Researcher: The target is a putative universal stress protein from Bacillales: MKLAQINRILVGVEALEGSSHDAFDKAKELAKENNATLIIAFVMDKNGYASLERMDPHGFRRLKKQAETRLKGYKEMAEESGLKDVETVLEVGIPKKEMENLCEKYNVDMIVVGETGTSKVDRIFLGNTAKAIQKKAKCDVKVISTKEAVRE

The starting design is a 79-residue minibinder: GEEARERLIESIVEAAKKSLKKAPEGFVLVFRVIVYENNIFLNAFLKDADDDDDDDDENLRLIAAGLYDENGELIASEQ

Predicted starting complex, target first:
Amino acid sequence: MKLAQINRILVGVEALEGSSHDAFDKAKELAKENNATLIIAFVMDKNGYASLERMDPHGFRRLKKQAETRLKGYKEMAEESGLKDVETVLEVGIPKKEMENLCEKYNVDMIVVGETGTSKVDRIFLGNTAKAIQKKAKCDVKVISTKEAVRE
Amino acid sequence: GEEARERLIESIVEAAKKSLKKAPEGFVLVFRVIVYENNIFLNAFLKDADDDDDDDDENLRLIAAGLYDENGELIASEQ
């Protein structure tokens, strides 16, 4: 039995500290297998960054530029693996909502995300369900300092 | 290390809970913290107490923000 045609894949990645590449690697494999367009998105959770934006707006701008640079790196890696149609998107908002909006905007056939939307691939959705993000576990607010914010 | 920073963040949140007015009836306080360039940024929100949507909390309203140095000393705050 052949599955539905997969032409556009949206992957949610972490473009800042402490990121795992599992979701990206899986999306890359699926895009190659299906000759699909890969849309690589990072959504900066507006509720996590609200105080930074208000109290250090220049620092917030630098962080956004860092995220854009990391997205360009993801794009380059995907292109080096042989993918022809790769796009990147940076959004600030509610991650689940922004991913759903991007799914509709880009007419996405499949969404790949990690366990909390950023760290682990555990669900792949096709067709009409691709417009809904469904996380395997409750979305946790990650305290960035507990893992990868510590400099060596 | 990282454990020391986690304890510091917990103490910052507890101090902020004590310094803020109690949430209005029907609401709870929610705190979220990030570390950026060795500073600690605290967000305090009001959330509707009966809101079941834990994953994408559009209902969070920022009511206070705090900036602390790496030693936990308050540098600035806003409401």

How does it sit?

Modeller: Every structure and outcome here is a computational prediction, not a measurement. The binder's strands lie across a target helix, with binder I34, Y36, F41, N43 and L67 covering the target's G48 to M55 stretch. Around them, binder R32, E37, E58 and E78 form salt bridges with target D45, R62, K97 and R54, respectively. We compare each design with the template, the best so far.

Researcher: Does F41M+L67E enhance binding?

Modeller: No, predicted binding is about the same. M41 keeps target L52 and trades target S51 and D56 for M55. E67 leaves M55 and sits near the target's like-charged D56. The pose shifts, and gains and losses may cancel.

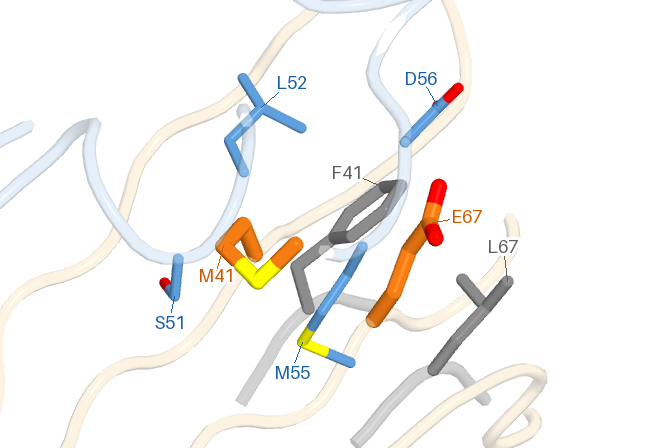
F41M+L67E by target S51, L52, M55 and D56, with old side chains gray, new ones orange and target residues blue. The close-ups each come from a single predicted structure, whose polar contacts are dashed; the text follows the consensus of the predictions, so the two can differ.

Researcher: Is E37N+F41Y a stronger binder?

Modeller: No, it should bind about as well. In a shifted pose, Y41 keeps the ring's packing and hydrogen-bonds to target D56. N37 escapes repulsion from that aspartate but gives up the bridge to target R62.

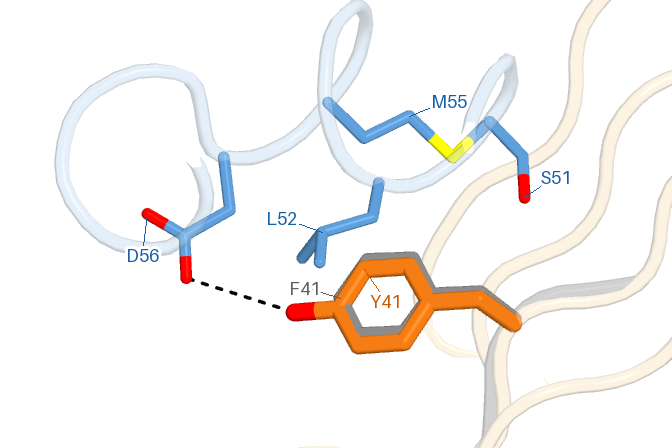
F41Y by target S51, L52, M55 and D56, with the old binder overlaid on the new pose.

Researcher: Might E2V+L67T bind more poorly?

Modeller: Yes, poorer binding is expected, with no reliable placement. Binder E2, in the first helix, had no lasting contact, while L67 lay against target M55. Either edit could be responsible.

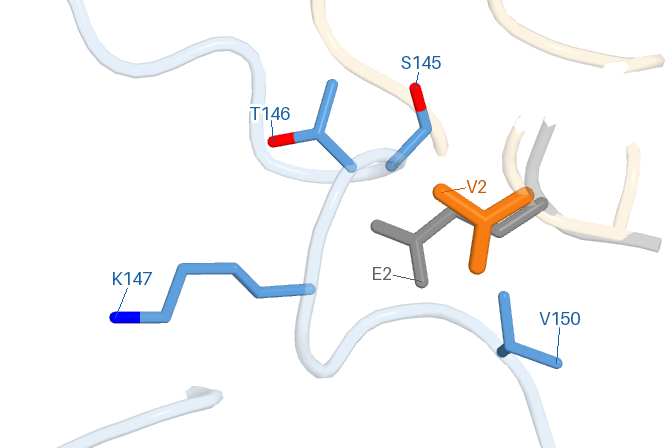
E2V overlaid on the earlier pose, with target S145, T146, K147 and V150.

Researcher: Does E2Q+L67E improve binding?

Modeller: No, modelled binding is essentially unaltered. Q2 stays clear of the target, and E67 still rests on target M55, so leucine seems dispensable there.

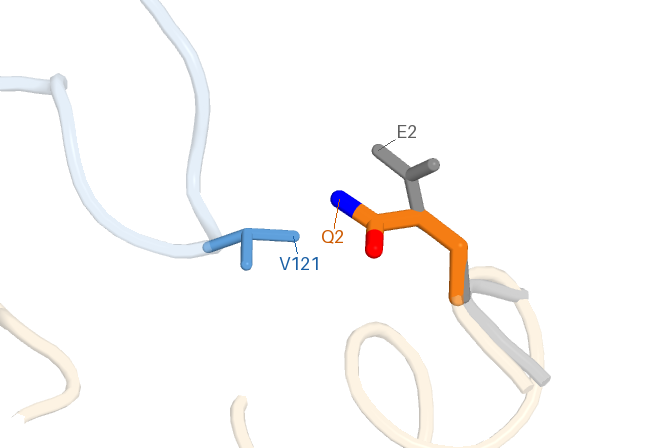
E2Q with target V121, the old binder overlaid on the new pose.

Researcher: Is I9K+F41L stronger?

Modeller: Yes, it is predicted to be stronger and becomes the template. Helix position 9 makes no lasting contact either way. The smaller L41 keeps only target L52, and the pose shifts: binder Y36 hydrogen-bonds to target D56 instead of G59, binder D55 bonds to target K96, and binder E78 reaches target M55. Removing the ring may allow this reseating, though neither edit is isolated.

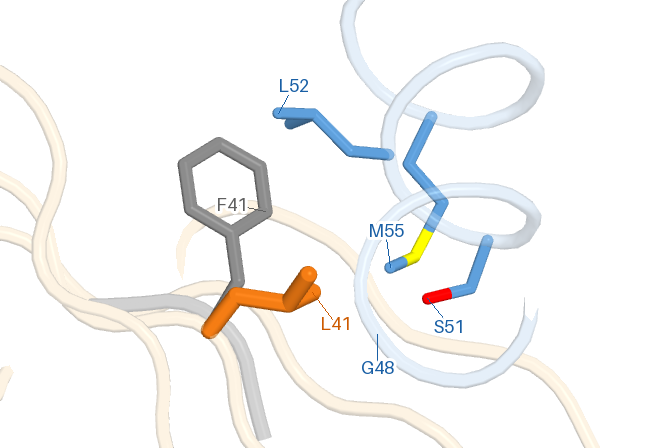
F41L by target G48, S51, L52 and M55, with the old binder overlaid on the new pose.

Researcher: Might N43Q+L67W bind more poorly?

Modeller: Yes, far poorer binding is expected, and the pose becomes uncertain. Binder N43 hydrogen-bonded to target S51 and the backbone of N47 and G48, while binder L67 only grazed the target. Both replacements are larger, so crowding is plausible.

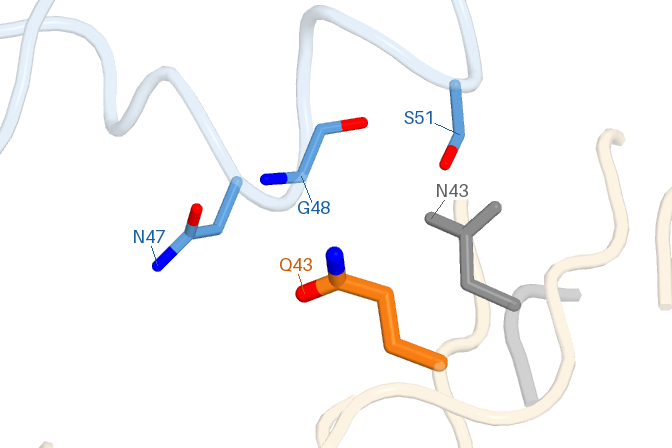
N43Q by target N47, G48 and S51.

Researcher: Does Y36R+L60E enhance binding?

Modeller: No, predicted binding falls sharply, with no dependable pose. Binder Y36 lay against target L52 and L63 while bonding to D56; loop residue L60 merely brushed target N47. Losing the ring from that greasy patch is the likelier cause.

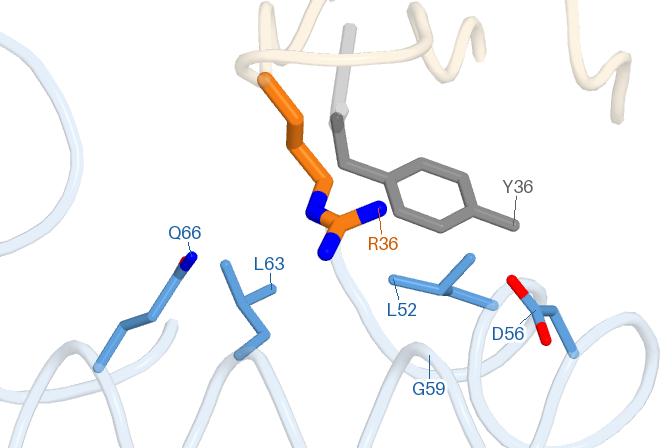
Y36R by target L52, D56, G59, L63 and Q66.

Researcher: Is I34L+L41I+D54E+D56N a stronger binder?

Modeller: No, it should bind about as well. L34 keeps target Y49 but loses G48, and I41 keeps target L52. The two loop edits give up only faint contacts. Similar hydrophobic side chains seem tolerated on these strands.

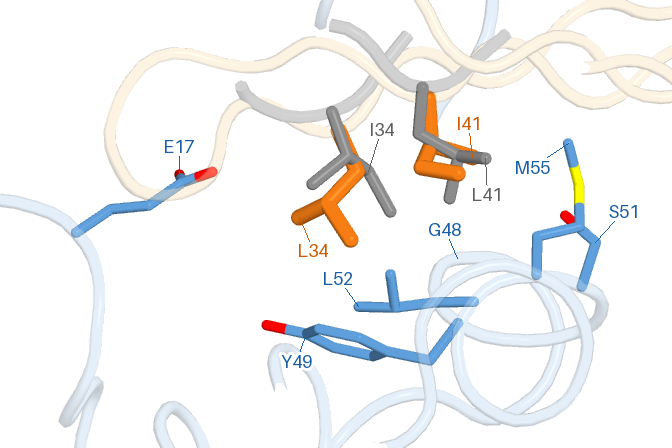
I34L and L41I by target G48, Y49, S51, L52 and M55.

Researcher: Might N39G+N43K+E58Q+E78N bind more poorly?

Modeller: Yes, it should bind much worse, and no convincing pose emerges. Binder N39 made little contact, but the other edits remove the salt bridges to target K97 and R54 and put a long, charged side chain at snug position 43. The blame cannot be divided.

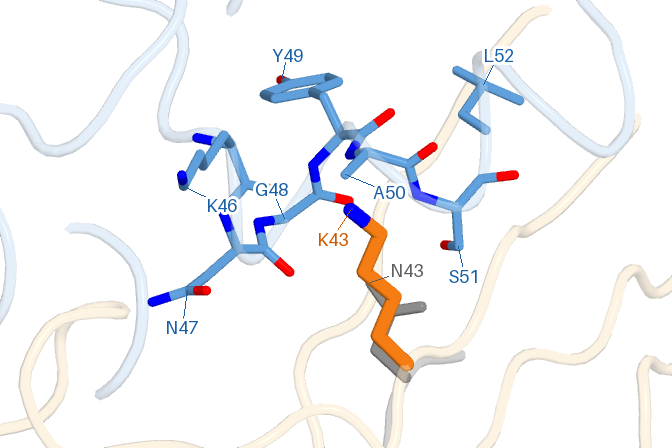
N43K overlaid on the earlier pose, by target N47, G48 and S51.

Researcher: Does D55L+S77M enhance binding?

Modeller: No, computed binding hardly changes. In the binder's loop, L55 exchanges a backbone hydrogen bond with target K96 for broader packing on target N128, K131 and A132. M77, like the serine, only skims target M55.

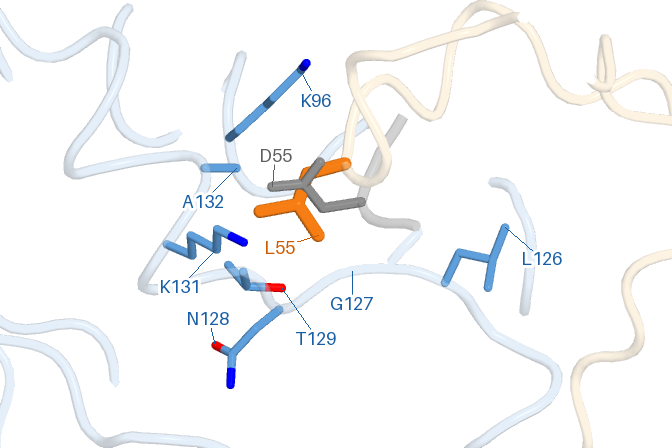
D55L by target K96, N128, K131 and A132.

Researcher: Is N39K+L62E stronger?

Modeller: Yes, it is predicted to be stronger and is the new template. Both strand positions previously made only glancing contact. K39 now pairs with target D56, despite lying near target R62, while E62 pairs with target R54 and hydrogen-bonds to S51. Matching the charges flanking the hydrophobic patch probably helps.

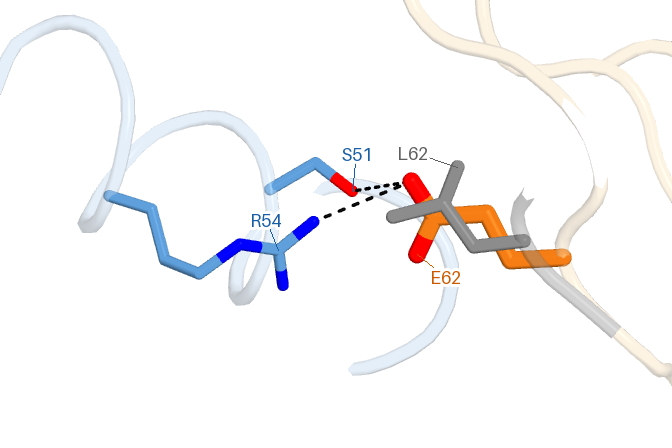
L62E by target S51 and R54.

Researcher: Might L60M+L67S bind more poorly?

Modeller: Yes, poorer binding is expected. M60 adds target F125 to its contact with N47, and S67 just grazes target M55. However, binder I34 loses target L52 and binder L41 loses target G48. Looser central packing may outweigh gains at the edge.

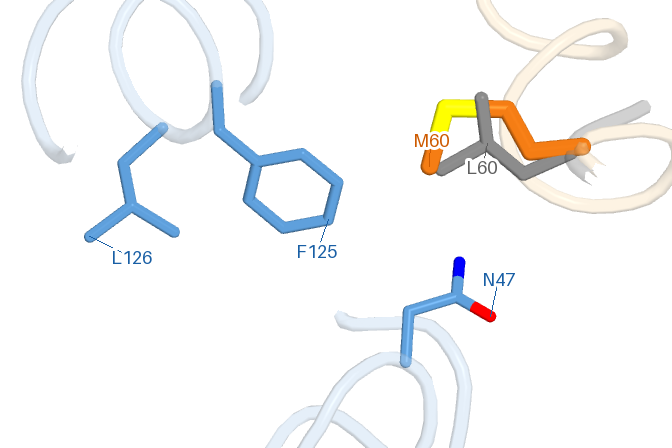
L60M by target N47, F125 and L126.

Researcher: Does E37Y+A65V enhance binding?

Modeller: Yes, predicted binding improves, and both edits join the template. Binder E37 bridged to target R62 but sat near the acidic D56. Y37 instead lies against target R62 and L63, hydrogen-bonding to their backbone and to Q66. On the third strand, V65 presses on target M55, which alanine hardly reached. Since the earlier design with N37 gained nothing, added packing may matter more than relieving repulsion.

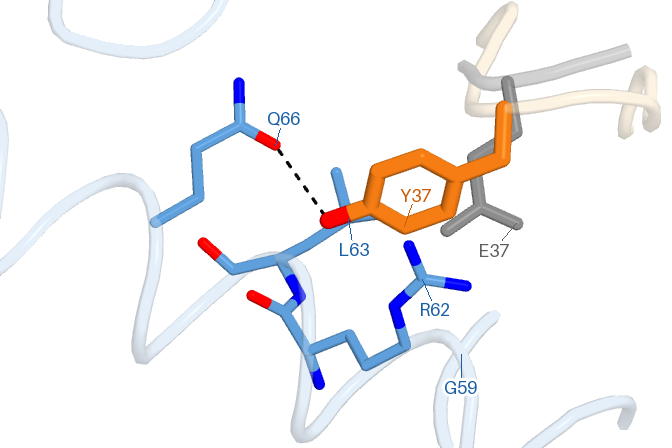
E37Y by target G59, R62, L63 and Q66.

Researcher: Is F45M+E58L a stronger binder?

Modeller: No, it should bind about as well. M45 keeps target N47 and adds F125, while L58 rests on target I94 as the glutamate did. Binder D55 and L60 lose contacts, perhaps offsetting the gain.

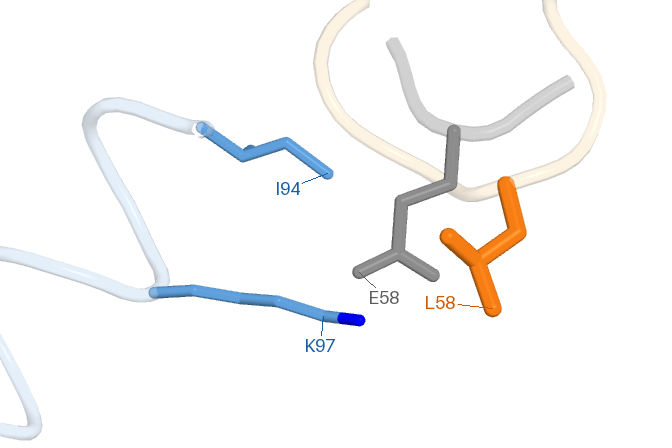
E58L by target I94 and K97.

Researcher: Might L41E+L67A bind more poorly?

Modeller: Yes, far poorer binding is expected, with no trustworthy pose. Binder L41 covered target S51, L52 and M55, whereas L67 was peripheral. Burying a charge there, near target D56, is probably costly, though the alanine may contribute.

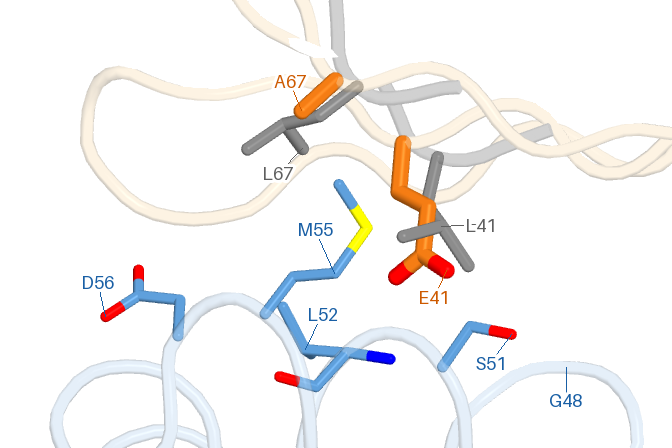
L41E+L67A by target G48, S51, L52, M55 and D56.

Researcher: Does R32H+Y36E enhance binding?

Modeller: No, modelled binding drops steeply, and the placement is unresolved. Binder R32 only brushed target N47 and I124 in this template. E36 removes the ring from target L52 and L63 and would put an acid beside target D56, making it the likelier culprit.

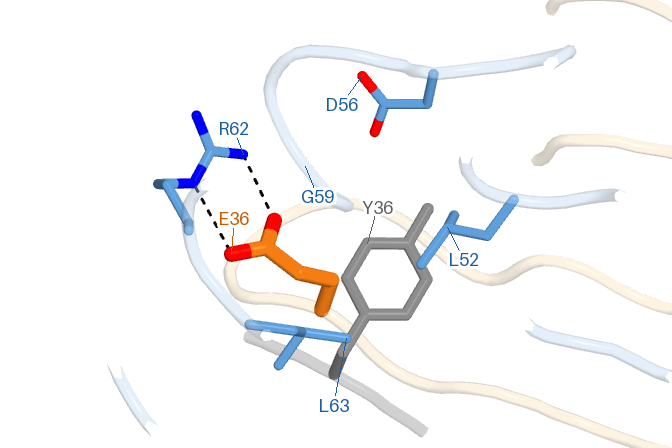
Y36E by target L52, D56, G59, R62 and L63.

Researcher: Is N38G+N43V+D48P+S77G stronger?

Modeller: Yes, it is predicted to be stronger, and all four edits are kept. V43 packs against target S51 in place of a hydrogen bond, so a compact shape may matter more than polarity. Binder positions 38 and 48 make no lasting contact, and 77 only skims target M55. Those edits could act through the binder's backbone, but the contacts cannot tell us.

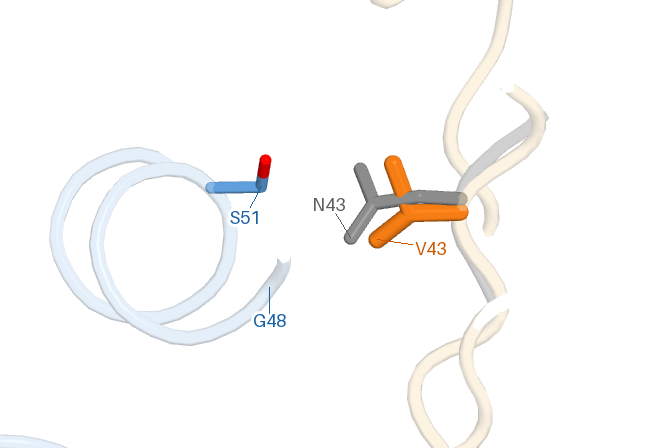
N43V by target G48 and S51.

Researcher: Which design is best overall?

Modeller: That last one, which has a confident interface and is predicted to bind far better than the start. It carries I9K+E37Y+N38G+N39K+F41L+N43V+D48P+L62E+A65V+S77G.

Its sequence is: GEEARERLKESIVEAAKKSLKKAPEGFVLVFRVIVYYGKILLVAFLKPADDDDDDDDENLREIAVGLYDENGELIAGEQ

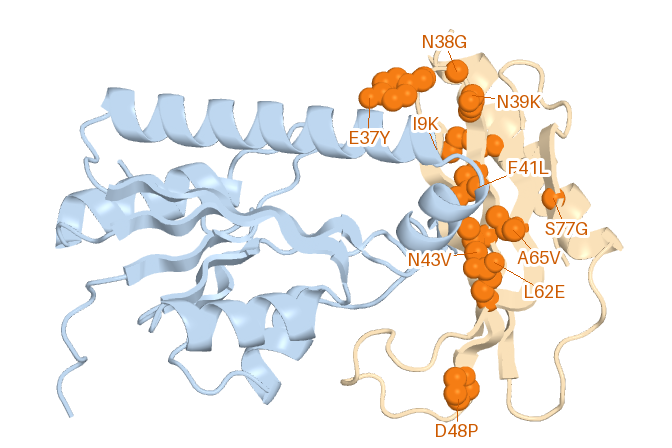
The final complex, target pale blue and binder pale orange, with side chains that differ from the start as orange spheres.

Researcher: What does this target want from a binder?

Modeller: The predictions favor hydrophobic cover over target G48 to M55, supplied by binder I34, L41 and V65, with compact V43 against target S51. They favor tyrosines at binder 36 and 37, combining packing around target L63 with hydrogen bonds. At the rim, they favor complementary charges: binder K39 for target D56, binder E62 and E78 for target R54, and an acidic loop facing target K96 and K97, though binder 55 and 58 tolerate leucine.

They disfavor charge at binder 36 or 41, long side chains at 43, and small or very bulky ones at 67. Because edits came in groups, these preferences remain inferences.